Q: The target is a DUF6471 domain-containing protein from Cellvibrionaceae, possibly just one domain of it: MSERYKDPVMQEVIRRTIRAAMVEENIGYRELSDRLAKAGVQQKESTLRTKISTGIMTSSLFLHLLHATKVRTLDMAALMMKYQNLSDEIMDD

The starting design is a 91-residue minibinder: SEAIERIRSLFDRVRDGNDPEAERELAAALVDLAMKGDDSISEDDMDELFRQAEALMLDRMKNPARAGAGSEVLDEIFFFMLHRFFQNDDQ

Here is the predicted structure of the unmutated complex.
Amino acid sequence: MSERYKDPVMQEVIRRTIRAAMVEENIGYRELSDRLAKAGVQQKESTLRTKISTGIMTSSLFLHLLHATKVRTLDMAALMMKYQNLSDEIMDD
Amino acid sequence: SEAIERIRSLFDRVRDGNDPEAERELAAALVDLAMKGDDSISEDDMDELFRQAEALMLDRMKNPARAGAGSEVLDEIFFFMLHRFFQNDDQ
């Protein structure tokens, strides 16, 4: 079994964090890819779509995505709350 | 391994409650493990530690009256969980 399937809750937390940032900034994957490219980060639109839809990405890409979507702060308590809520929805007992 | 047994003991003390020193020591040990690694701790044991950290965090969030050291300890525990999660991807 892939180690990536061992924490679907965290994958969903990451996915929702980036998706919410994209909605707030009102941009799609093409604009996101363009912004990353201007910062020297080469990620094709199709690759971004896959990585963001699965929540599986490197920590470096996650930080670049936060920057490209104009997220300037991460609230640890809010992330933990998101984890808790999703844990109730995703994980069985 | 002595490292994993120590951390397991700290988890036991923290779950028993009312031990702020154990909570701070546990948080520090988990953060240190995330930052430095420990070759004596297997991937299966790291997964065990992740699950224990998760259970503790969720328990304390649902039962805040039982939190001894407060939110700072929870932040360190969640940092360990995040770091462990991303370590599997950072290749």

How does it sit?

A: All structures and outcomes here come from computation, not experiment. Binder helix 3 lies along the target helix bearing M80, Y83 and Q84. On binder helix 4, F78, L82, F85 and F86 cover a hydrophobic surface that includes target M10, I14, F62 and M76. Each step is compared with the baseline, the best design so far.

Q: The first step is D59Q+F85H. Binder D59 has no steady contact, while F85 rests on target D7, M10, Q11 and I14. What happens?

A: It ranks worse. Q59 makes no steady contact either, and H85 keeps only target M10. Histidine may be too polar for this patch, though the edits are not separated.

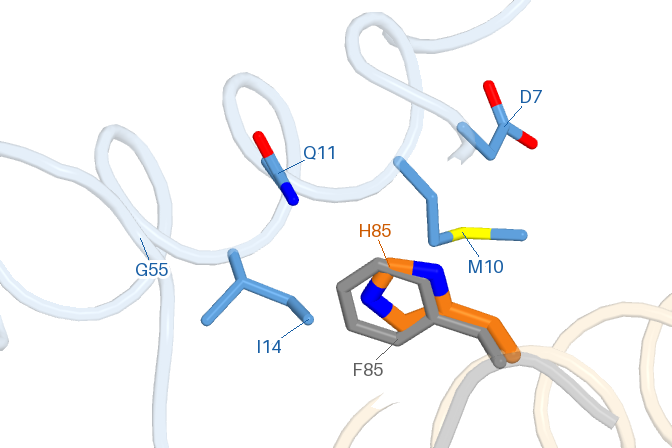
F85H beside target D7, M10, Q11 and I14, with the old side chain gray, the new one orange and target residues blue. Each close-up shows one of several predicted models, with close polar atoms joined by dashes; the description keeps to bonds found in a majority of the models.

Q: What about E43D+E54R+D75Q? Binder E43 has no steady partner, E54 hydrogen-bonds to target Y83 near target D7, and D75 grazes target M76 and M80.

A: The predicted effect is positive, and all three enter the baseline. D43 brushes target R4, R54 lies on target Y83 and forms a salt bridge with D93, and Q75 settles against target M76, A77 and M80. Removing negative charge near an aspartate and beside a hydrophobic surface plausibly helps.

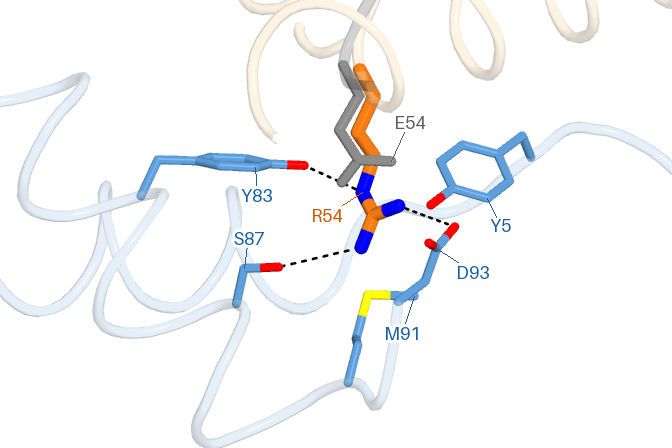
E54R with target Y5, Y83, S87, M91 and D93.

Q: Binder M57, on helix 3, touches target M80 and Y83. How does M57F fare?

A: It ranks worse. The ring keeps both partners, but binder L74 loses target M80 and binder Q75 loses target A77. Its rigid bulk may disturb the neighboring helix's fit.

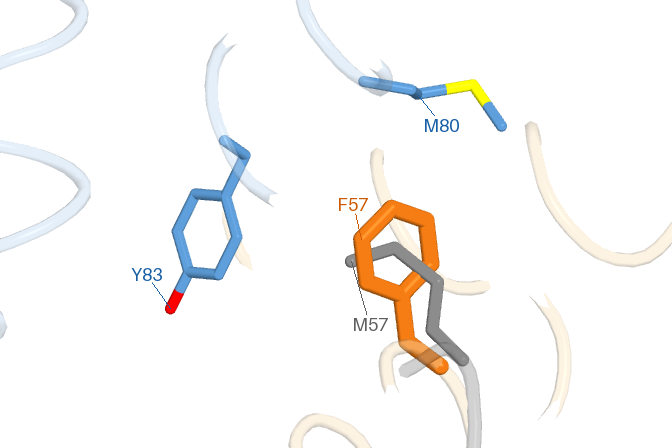
M57F with target M80 and Y83.

Q: And Q75N, shortening the helix 4 glutamine that lies against target M76, A77 and M80?

A: The predicted effect is strongly negative. Asparagine only skims those residues. Since the amide is retained, reach seems to matter.

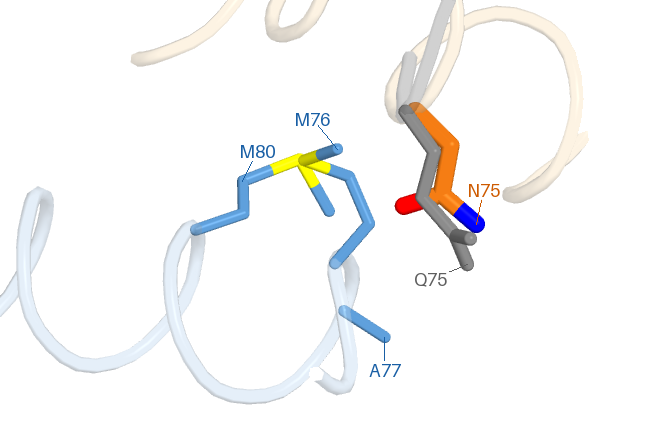
Q75N with target M76, A77 and M80.

Q: What does M57I do, at the binder methionine touching target M80 and Y83?

A: This ranks worse. Isoleucine keeps target M80 but loses Y83, probably because a shorter, branched chain cannot span both.

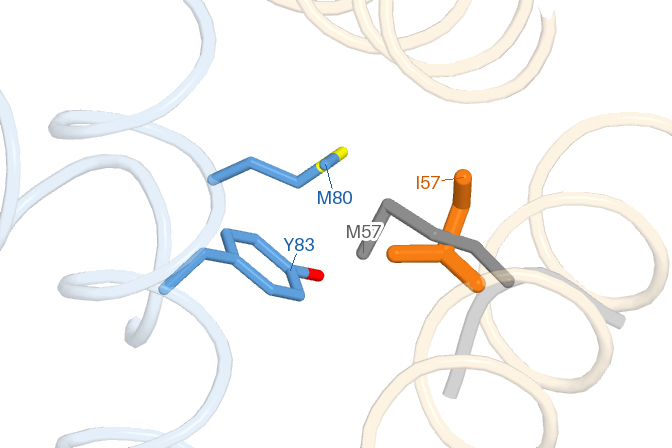
M57I with target M80 and Y83.

Q: L74A+M81H+N88T changes helix 4. Binder L74 touches target M80, binder M81 touches target Y83, and N88 hydrogen-bonds to the backbone of target Y5. The result?

A: It ranks far worse, and the binder cannot be placed reliably, so its new contacts are unknown. Losing two hydrophobic side chains is a plausible cause, but no single edit can be blamed.

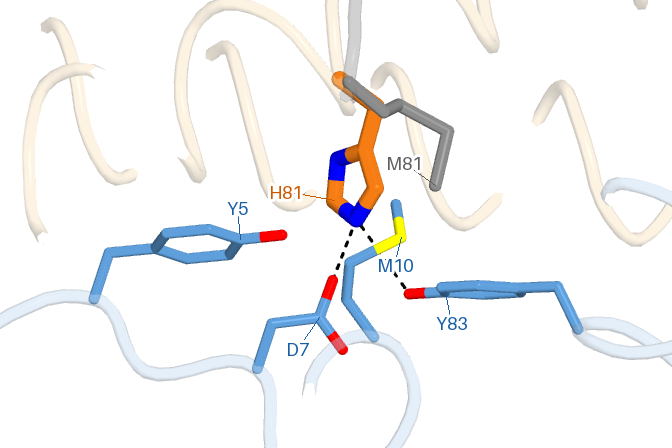
M81H with target Y5, D7, M10 and Y83.

Q: How about L58F+L74M+F86L? Binder L58 meets target Q84 and S87, L74 meets target M80, and F86 covers target I14, T58, S59 and F62.

A: The predicted effect is large and negative. F58 adds target Y83 and M74 keeps target M80, but L86 loses target I14 and T58. Leucine may underfill that site, although the other edits could contribute.

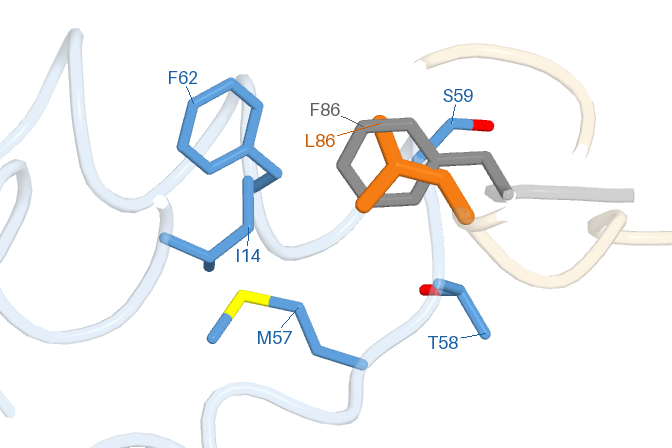
F86L with target I14, M57, T58, S59 and F62.

Q: And R54Q+M81V+N88Y? Binder R54 pairs with target D93 and, like binder M81, touches target Y83, while N88 bonds to the backbone of target Y5.

A: That ranks far worse. Q54 hydrogen-bonds to target Y83 and touches M91, V81 keeps target Y83, and Y88 leans on target Y5. The lost salt bridge, lost backbone bond and smaller valine could each be costly.

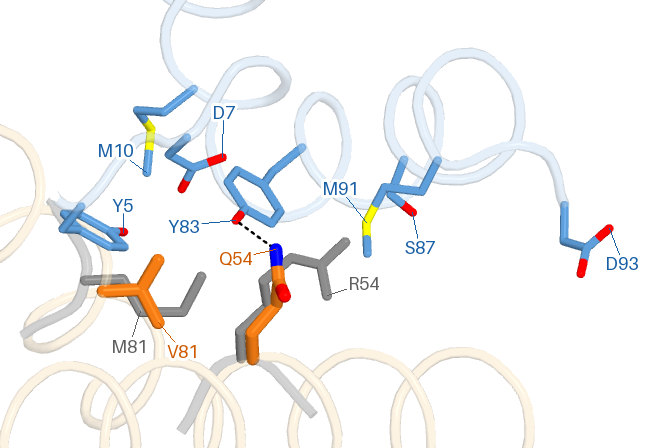
R54Q+M81V with target Y5, M10, Y83, M91 and D93.

Q: Binder F50, on helix 3, rests against target Y5 and D7. What comes of F50Y?

A: It ranks better and joins the baseline. Tyrosine keeps both contacts and adds a hydrogen bond to target D7, while binder M81 regains target M10. The hydroxyl probably gives the carboxylate a partner without sacrificing ring packing.

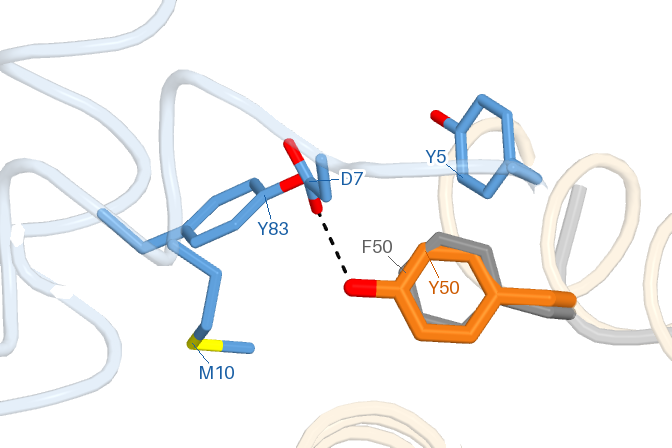
F50Y with target Y5, D7, M10 and Y83.

Q: Y50P+N88R replaces that tyrosine along with binder N88, which now touches target R4. What follows?

A: The ranking is about unchanged, so the baseline stays. P50 keeps only target Y5. R88 touches target R4 and bonds to it through its own backbone, despite their like charges, and binder R51 gains a bond to the backbone of target E3. These gains may offset the lost tyrosine contacts.

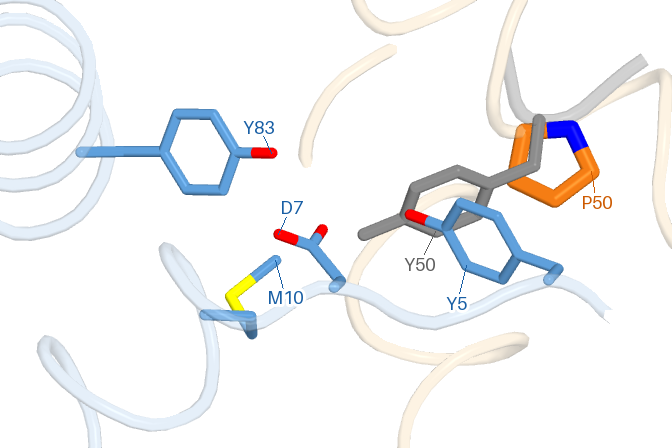
Y50P with target Y5, D7, M10 and Y83.

Q: What about S71P, where the helix 4 serine just brushes target M80?

A: The predicted effect is roughly neutral, and the edit is not kept. Proline has no steady target contact, but there was apparently little to lose.

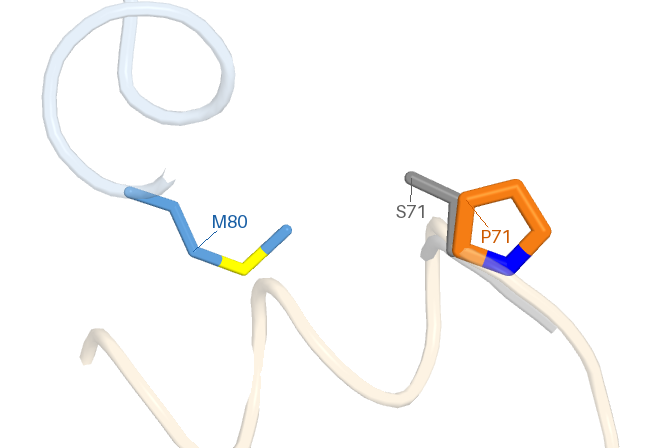
S71P with target M80.

Q: Next is R54Y+M57W+F86L. Binder R54 now hydrogen-bonds to target Y83 and S87, binder M57 touches target M80 and Y83, and F86 covers target I14, T58, S59 and F62. How does it rank?

A: Far worse, with no dependable placement from which to read contacts. Crowding on helix 3 and an underfilled site at binder position 86 would fit earlier steps, but that is conjecture.

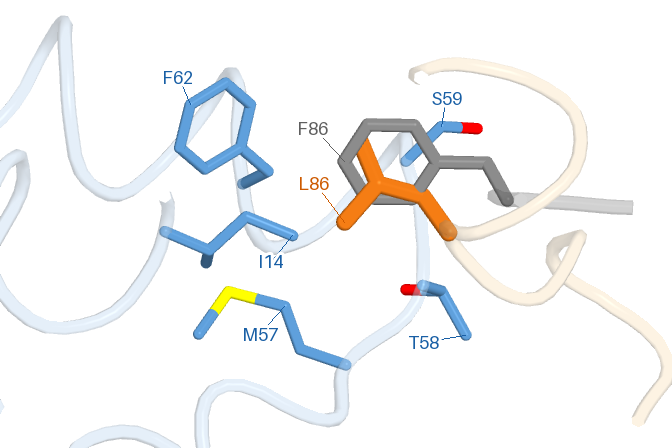
F86L with target I14, M57, T58, S59 and F62.

Q: And L58M+F86Y+Q91N? Binder L58 touches target Y83, Q84 and S87, F86 occupies the same site, and terminal Q91 has no steady partner.

A: The predicted effect is strongly negative. M58 and Y86 keep the same partners and N91 still has none, so the contacts do not explain it. Burying the tyrosine hydroxyl is one possible cost.

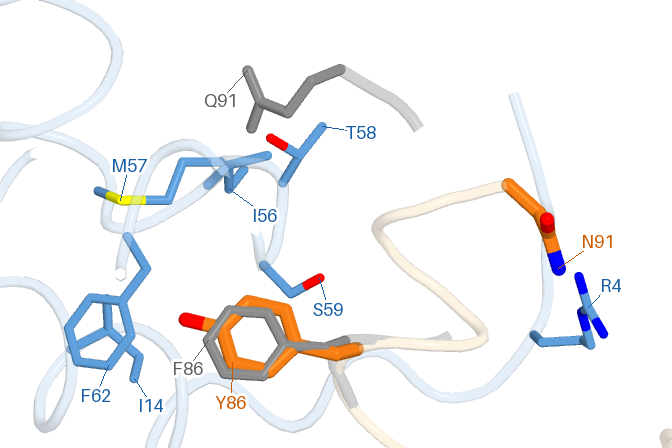
F86Y+Q91N with target R4, I14, T58, S59 and F62.

Q: R54E restores the starting glutamate in place of the arginine bonded to target Y83 and S87. What happens?

A: It ranks worse. E54 hydrogen-bonds to target Y5 and Y83 but sits near target D7. Charge repulsion is a likely reason, which suggests arginine contributes to the earlier three-edit gain.

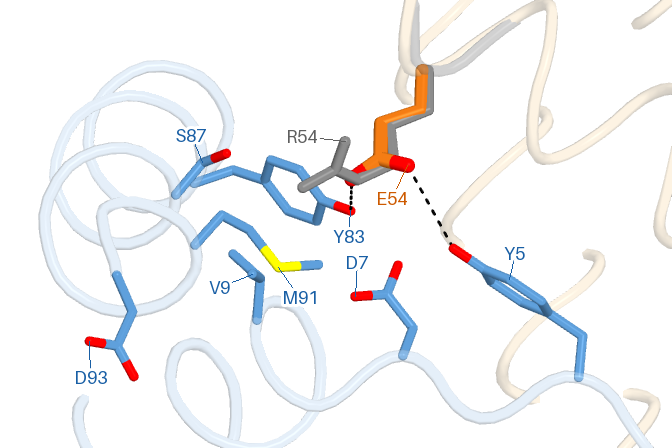
R54E with target Y5, D7, Y83, S87 and D93.

Q: What of R54E+M61L, which also replaces the helix 3 methionine lying on target M80, M81 and Q84?

A: This pair ranks far worse and yields no trustworthy arrangement. As R54E alone costs less, M61L appears to add harm in this setting, perhaps because leucine lacks methionine's reach and flexibility.

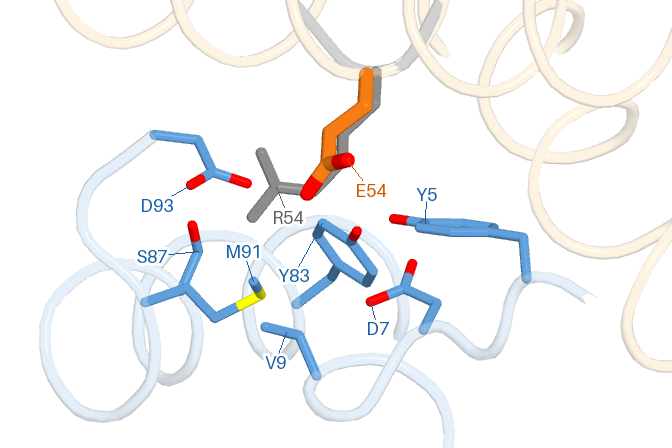
R54E, with the variant laid onto the earlier design's pose, beside target Y5, D7, Y83, S87 and D93.

Q: Binder K62, on helix 3, forms a salt bridge with target D88. How does K62R do?

A: It ranks about level, leaving the baseline as it is. Arginine keeps the bridge and adds a hydrogen bond to target S87, to no evident benefit.

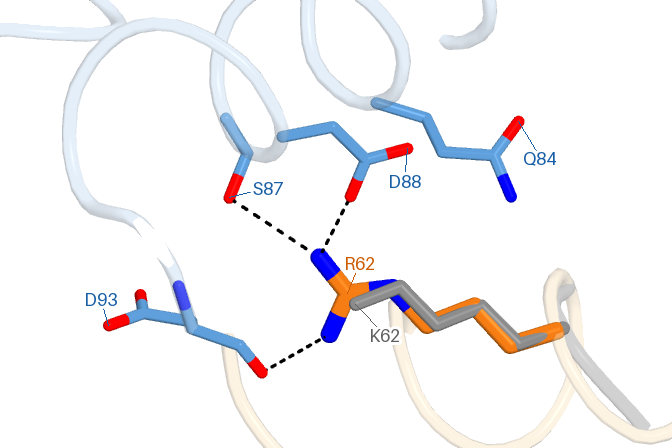
K62R with target Q84, S87, D88 and D93.

Q: And K62R+D89A? Besides that lysine, it replaces binder D89 on helix 4, which touches target I56 and M57 and bonds to the latter's backbone.

A: The predicted effect is positive, and both edits are kept. R62 again engages target S87 and D88, while A89 only grazes target M57 and T58. Since K62R alone is neutral, D89A seems to make the difference, at least alongside it. Lighter contact does not explain a gain, but alanine may avoid the cost of partly burying a charge.

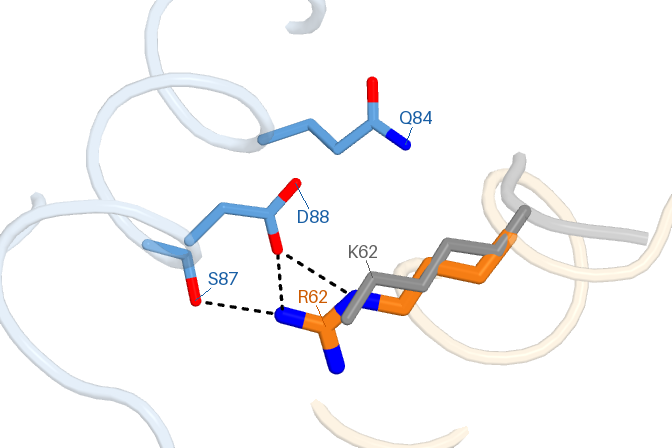
K62R with target Q84, S87 and D88.

Q: Binder E25, on helix 2, has no steady target contact. What does E25R do?

A: The ranking hardly moves, and the edit is dropped. Arginine finds no partner either, presumably being too far from the interface.

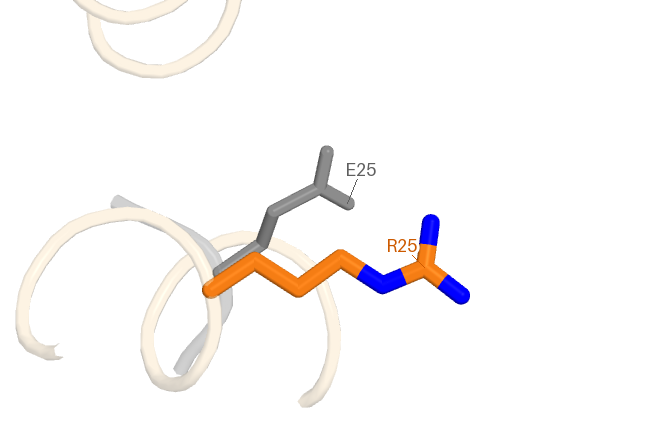
E25R, with no target residue close enough to draw.

Q: Which design is best overall?

A: The one carrying E43D+F50Y+E54R+K62R+D75Q+D89A, which ranks far better than the start and has a confidently predicted interface: SEAIERIRSLFDRVRDGNDPEAERELAAALVDLAMKGDDSISDDDMDELYRQARALMLDRMRNPARAGAGSEVLQEIFFFMLHRFFQNADQ

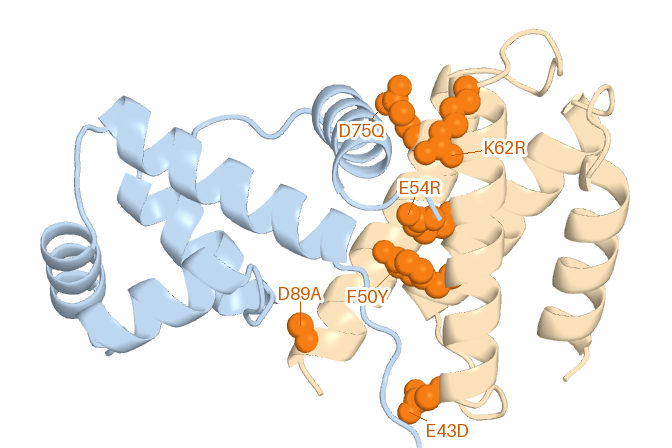
The whole final complex, with the target pale blue, the binder pale orange and side chains that differ from the start as orange spheres.

Q: What does this target want from a binder?

A: The predictions favor a hydrophobic core over target M10, I14, M76, M80 and Y83. Binder F78 and L82 sit centrally, though neither is varied. Flexible methionines suit binder positions 57 and 61. Binder L58, L74, M81, F85 and F86 also look worth keeping, although they change only in combined edits.

Around that core, the predictions favor a binder with tyrosine at 50 to meet target D7, arginine at 54 beside target Y83, and glutamine at 75 to reach target A77 and M80. Either lysine or arginine at 62 pairs with target D88, and alanine at 89 is favored alongside the arginine. They disfavor glutamate at 54, a shorter amide at 75, aromatic or branched replacements at 57, and combinations that shrink the helix 4 phenylalanines at 85 and 86 or make them more polar.